Biochemist: The site on this bacterial gamma carbonic anhydrase family protein mixes greasy side chains with exposed backbone and scattered charges. How does a 70-residue minibinder cover the first while finding partners for the rest?

Target: MILEYQGKFPKLDPSVFVANTATIVGDVEIGYGSSVWFGAVIRGDFKQIRIGEKVSIQDNCVLHIDRVRSPIVIGNEVTVGHRAVLHGCKIGNLCLIGMGSVVMDDVKIGDECIIAGGSLVPPGTEIPARTLVMGIPAKPRREITEEDLKMIKAGVEEYYHLSRNYLLHSINPYSLKEVLDGKK

Starting binder: MKEVTEYFNKLVRMSEDKELFATVRQKASGKGVTFKIKKAVDNKGNKVTKKELKAIKDRVGKDIQRLLNQ

Computed backbone of the complex, before any changes:
Amino acid sequence: MILEYQGKFPKLDPSVFVANTATIVGDVEIGYGSSVWFGAVIRGDFKQIRIGEKVSIQDNCVLHIDRVRSPIVIGNEVTVGHRAVLHGCKIGNLCLIGMGSVVMDDVKIGDECIIAGGSLVPPGTEIPARTLVMGIPAKPRREITEEDLKMIKAGVEEYYHLSRNYLLHSINPYSLKEVLDGKK
Amino acid sequence: MKEVTEYFNKLVRMSEDKELFATVRQKASGKGVTFKIKKAVDNKGNKVTKKELKAIKDRVGKDIQRLLNQ
């Protein structure tokens, strides 16, 4: 569902795939080639959410903001892995936010970073470019290698192409049939 | 009785090198299905031509009709 809130309707580039079970509310902008997957919630009802190009917001992710904290800003070519939680943070370009991780208020992540799956990045943490962090709380473990960067780029391209396949075939016949058959 | 409004994006492939992207507003009720093309661009971000917009409308209309016939 894509919903208006207080006069603000989400602004999505027409190339963005949005799964039919995803929810996008209010002051949200999403750039070219990005995708929002099943059960994801992006709620721009306190402050703005700005998502760049070729970003995947994967299944069951939650993006929200505290009324008094930073807006969400995500750069280009970022993978936000399944069930990640982003709350009031800034993420640079070519990052991998590992599945099931939590990135808390006022966190700033530089370009070309990896947040390992299941990690918790505490409020106010600043992660310099090309850093892999891991754990609860997340700690720097090493620098990003060229092989890491190749992996990040490959994952970005994989989801970009996958999202295009969904766009080519994405009409939800189930919702249409239920309405027209009078079940709702 | 409820009217359901849904927004979705659609890709229409004109050729190997020409792809069109459209934002569709669909409204469905017991009275039938209507839709509007809210925004449309090609794969370079340019506004689609009148001919291209017609192709998008024809394809979306055909796809909806096909699904209703299943």

Structural biologist: It starts with a strand hydrogen-bonded to the backbone of target L167 and L168, and nonpolar side chains against target P14, I171 and L176. All structures and binding effects here are computed, not measured.

Biochemist: What does the first round, K to L at position 2, do?

Structural biologist: The prediction is essentially unchanged. Neither side chain makes lasting contact with the target from this loop, and the start remains the baseline.

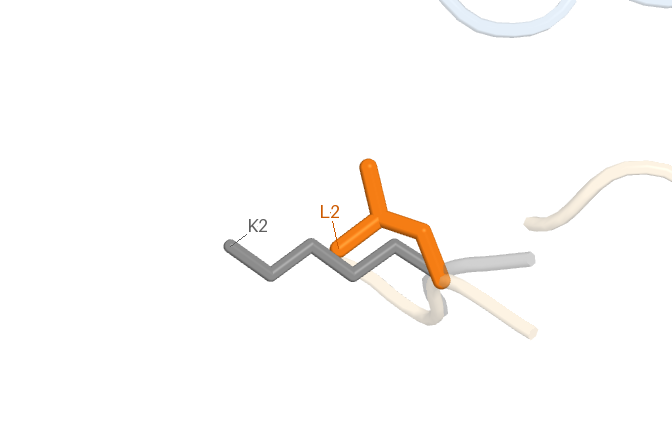
K to L at binder position 2, with no target residue close enough to draw; close-ups show old side chains gray, new ones orange and target residues blue. The close-ups each come from a single predicted structure, whose polar contacts are dashed; the text counts only contacts that most of the models share.

Biochemist: And L to A at position 11?

Structural biologist: A predicted gain, giving a new baseline. Alanine in the first strand keeps leucine's backbone hydrogen bond to target L167 and its contacts with L167 and L168. Perhaps a methyl group lets the backbones settle together more easily.

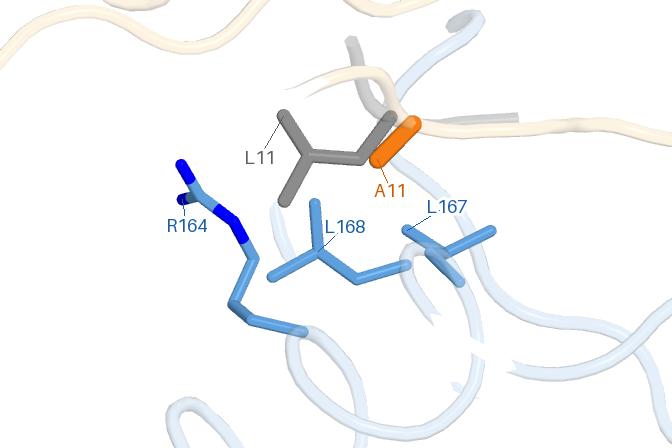
L to A at position 11, beside target R164, L167 and L168.

Biochemist: What about F to Y at position 8 with L to R at position 67?

Structural biologist: The pair comes out behind in the prediction and is dropped. Binder F8 rests on target I171 and P173, and the helix residue L67 on I171 and L176. Tyrosine holds no steady contact, and arginine only grazes N172. Polar groups may suit this greasy patch poorly, though either mutation could be responsible.

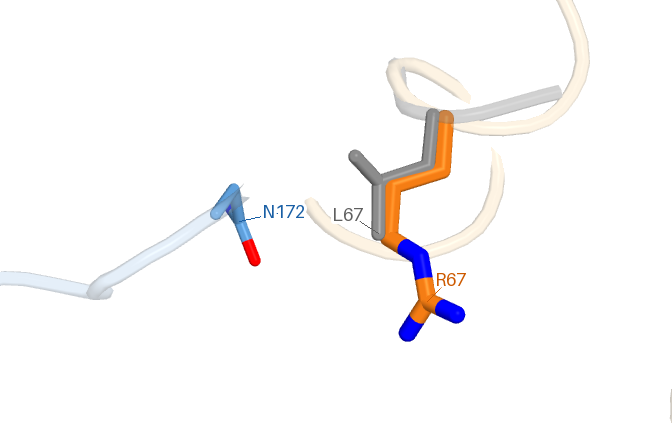
L to R at position 67 near target N172, with the old binder laid onto the new pose.

Biochemist: A to F at position 22?

Structural biologist: The modelled interface deteriorates, so alanine stays. It just brushes target P14 from the second strand. A ring may not fit there, but the mutant has no reliable pose to show it.

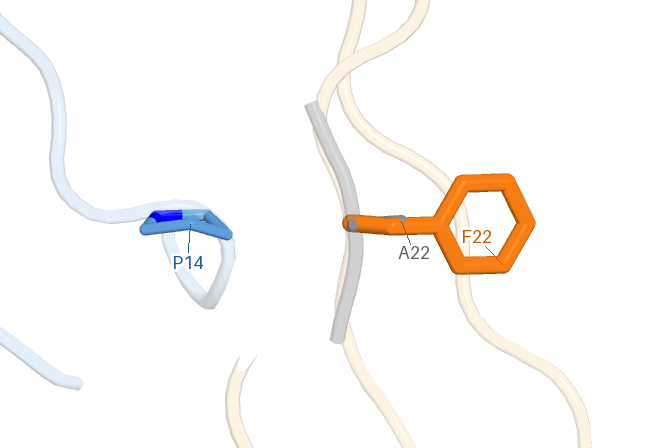
A to F at position 22, near target P14.

Biochemist: How does A to Y at position 11 fare?

Structural biologist: A large predicted loss; A11 is retained. The mutant cannot be placed with confidence, so I can only infer that a bulky ring disrupts the backbone pairing with target L167.

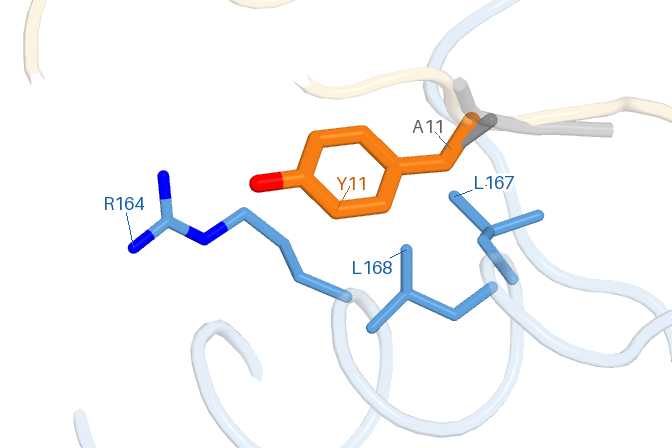
A to Y at position 11, with target R164, L167 and L168.

Biochemist: And L to F at position 68, in the helix?

Structural biologist: That is predicted to bind more weakly and is set aside. Leucine lies against target L176 and L180, while phenylalanine leaves the pose uncertain. Both are hydrophobic, so shape may matter.

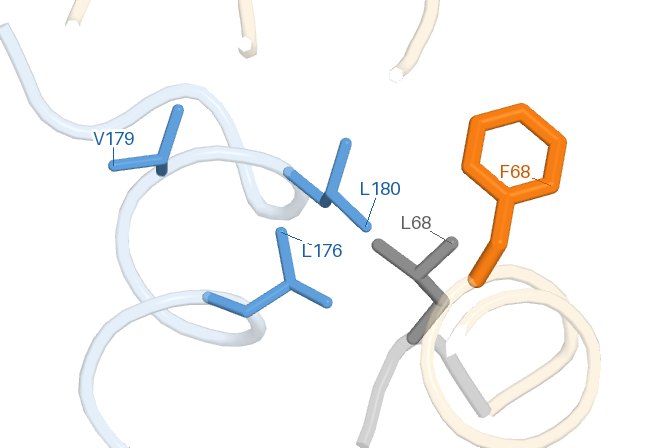
L to F at position 68, with target L176, V179 and L180.

Biochemist: What happens with A to V at position 11 plus F to V at position 21?

Structural biologist: The modelled interface deteriorates sharply, and neither is kept. In the baseline, A11 pairs with target L167, and F21 covers P14, S15 and L167. Valine could crowd the first spot or underfill the second; this round cannot separate them and yields no trustworthy pose.

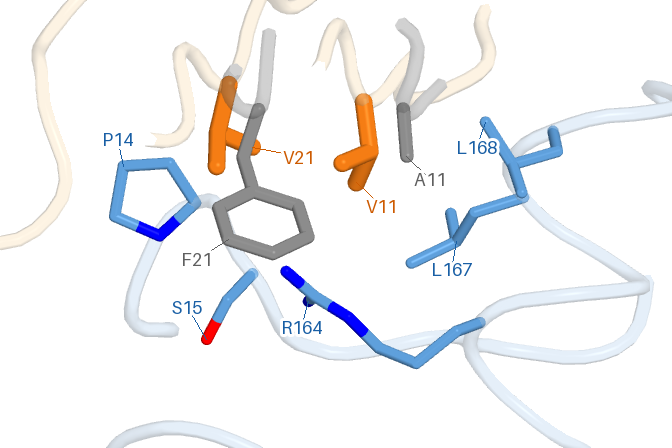
F to V at position 21 and A to V at position 11, with target P14, S15, R164, L167 and L168.

Biochemist: Y to I at position 7, together with G to A at position 30?

Structural biologist: A predicted loss, leaving the baseline in place. Binder Y7 spans target I2 and F9, whereas isoleucine reaches only F9. Alanine adds a contact with target K183 that the loop glycine lacks. Losing the ring's reach may be the cost, but neither mutation is isolated.

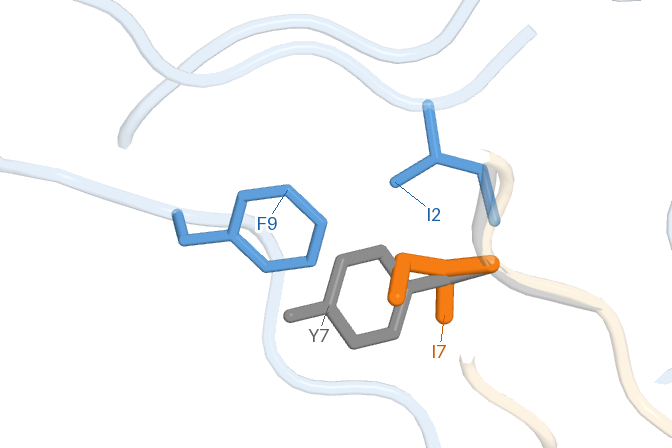
Y to I at position 7, with target I2 and F9.

Biochemist: What about V to T at position 33?

Structural biologist: It falls behind in the prediction and is discarded. Valine in the third strand lightly touches target L176 and V179; threonine brushes only L176. Its hydroxyl probably suits those nonpolar neighbours less well, despite a new backbone hydrogen bond between binder N43 and target Y32.

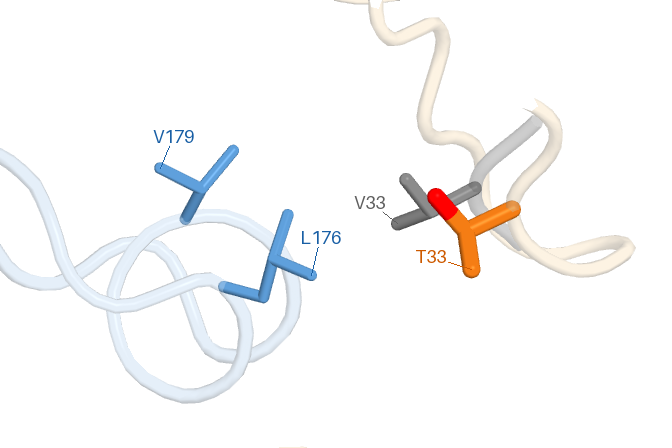
V to T at position 33, with target L176 and V179.

Biochemist: And L to K at position 67?

Structural biologist: Binding is predicted to weaken, so leucine stays. Its packing against target I171 and L176 gives way to glancing contacts with I171 and N172. Together with the arginine round, this suggests a positive charge is a poor substitute for hydrocarbon here.

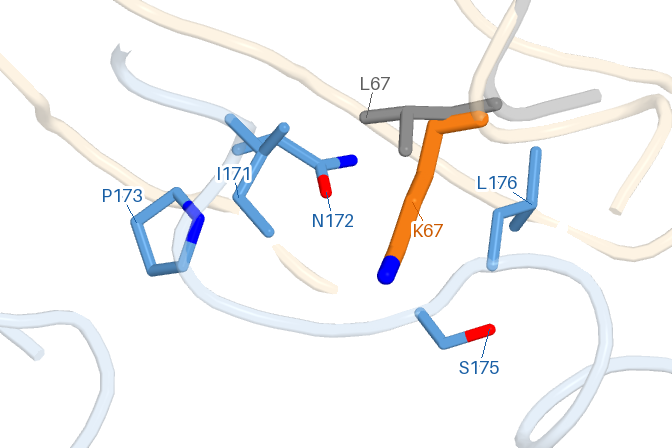
L to K at position 67, with target I171, N172, P173, S175 and L176.

Biochemist: F to Y at position 8 with A to V at position 28?

Structural biologist: No clear predicted change, and the baseline stands. Tyrosine keeps target P173 but loses I171. In the second strand, valine trades alanine's contact with target S175 for L176 and V179. The effects could cancel, or both could be small.

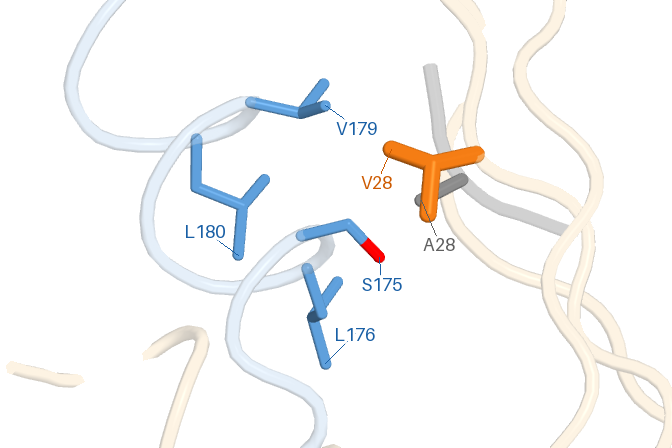
A to V at position 28, with target S175, L176, V179 and L180.

Biochemist: What about A to V at position 28 with V to K at position 41?

Structural biologist: The modelled interface improves, and both enter the baseline. Binder V28 keeps target S175 and adds V179. In the third strand, K41 retains valine's contact with P14, lies against Y32 and forms a salt bridge with D13, although binder N9 loses its hydrogen bond to the P14 backbone. Lysine's hydrocarbon stem and charged tip plausibly suit that mixed surface, but the credit belongs to the pair.

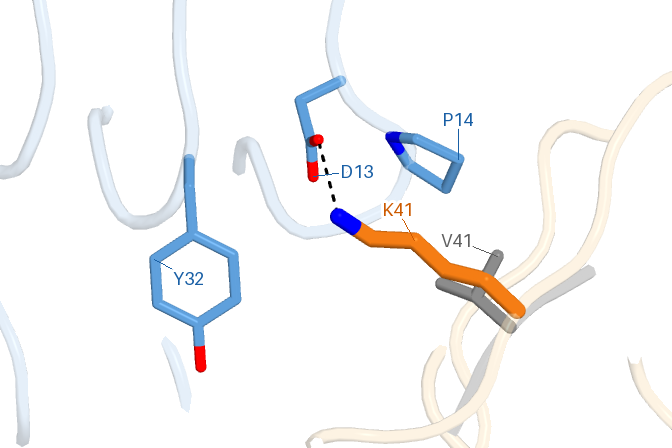
V to K at position 41, with target D13, P14 and Y32.

Biochemist: And Q to L at position 26?

Structural biologist: It is predicted to bind much more tightly and becomes the baseline. Glutamine in the second strand hydrogen-bonds to target S175 and touches L176. Leucine gives up that bond and nestles against P173 and L176, while binder E6 picks up target M1. Burying nonpolar surface seems worth more here than a hydrogen bond that water could also supply.

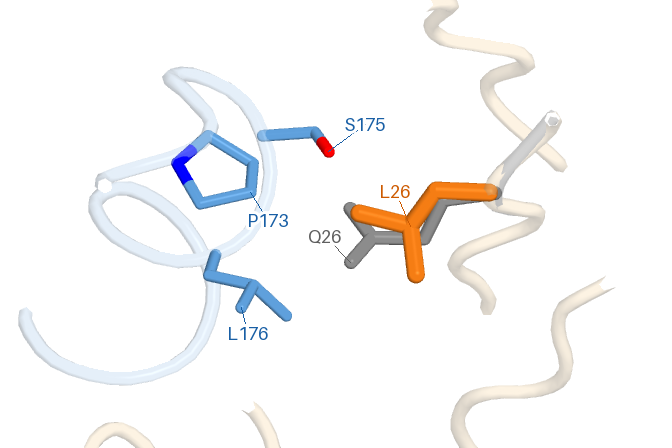
Q to L at position 26, with target P173, S175 and L176.

Biochemist: L to I at position 67?

Structural biologist: The two come out about level in the prediction, and leucine is kept. Both contact target L176, consistent with this position accepting either aliphatic shape. Elsewhere, binder V4 gains target S175 and binder E6 loses M1.

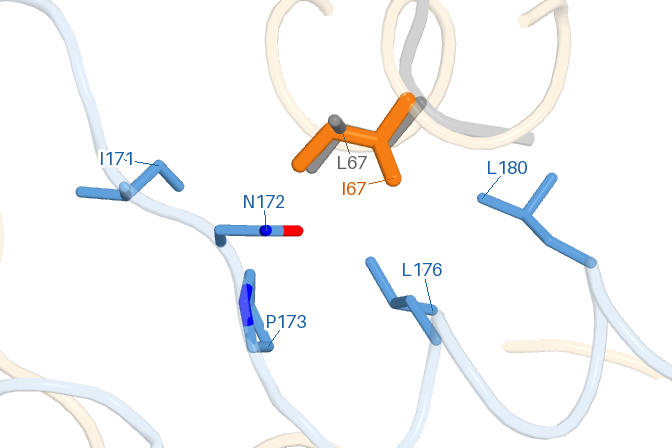
L to I at position 67, with target I171, N172, P173, L176 and L180.

Biochemist: What does A to V at position 11 do by itself?

Structural biologist: It brings a large predicted loss, so alanine remains. No dependable pose replaces alanine's pairing with target L167 and packing on L168. Size alone cannot explain this, since the larger leucine makes those contacts too. Valine branches right beside the backbone, and may crowd the partner chain there.

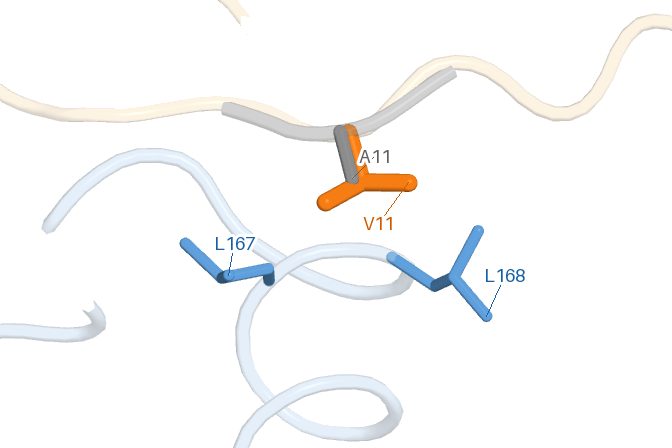
A to V at position 11, with target L167 and L168.

Biochemist: Which design is best overall?

Structural biologist: The one carrying A11, L26, V28 and K41. It comes out far ahead of the start in the prediction, with a confidently modelled interface.

Final binder: MKEVTEYFNKAVRMSEDKELFATVRLKVSGKGVTFKIKKAKDNKGNKVTKKELKAIKDRVGKDIQRLLNQ

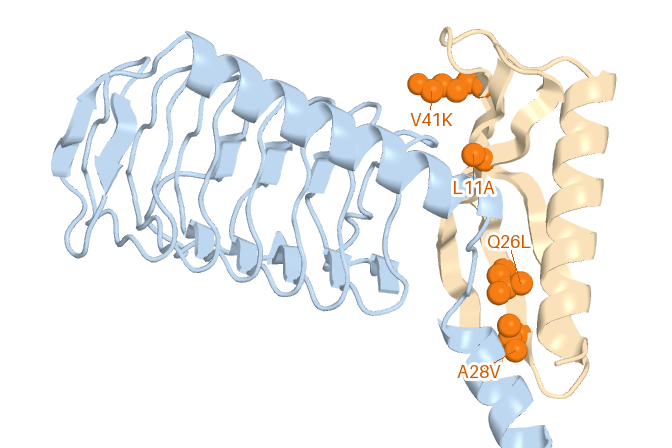
The whole final complex, with the target pale blue, the binder pale orange and side chains that differ from the start as orange spheres.

Biochemist: So what does this target want from a binder?

Structural biologist: The predictions favor a first strand that hydrogen-bonds to the target's backbone through binder E6, N9, K10 and A11, with alanine preferred at 11. They favor aliphatic side chains at binder 26, 28, 33 and 67 over the target's P173 to V179 stretch, especially leucine at 26. The rings of binder Y7, F8 and F21 cover target F9, P173 and P14 respectively, though none is varied alone. Binder E19 and K41 supply opposite charges for target R164 and D13.

The predictions argue against valine or tyrosine at binder 11, phenylalanine at 22 or 68, threonine at 33 and a positive charge at 67.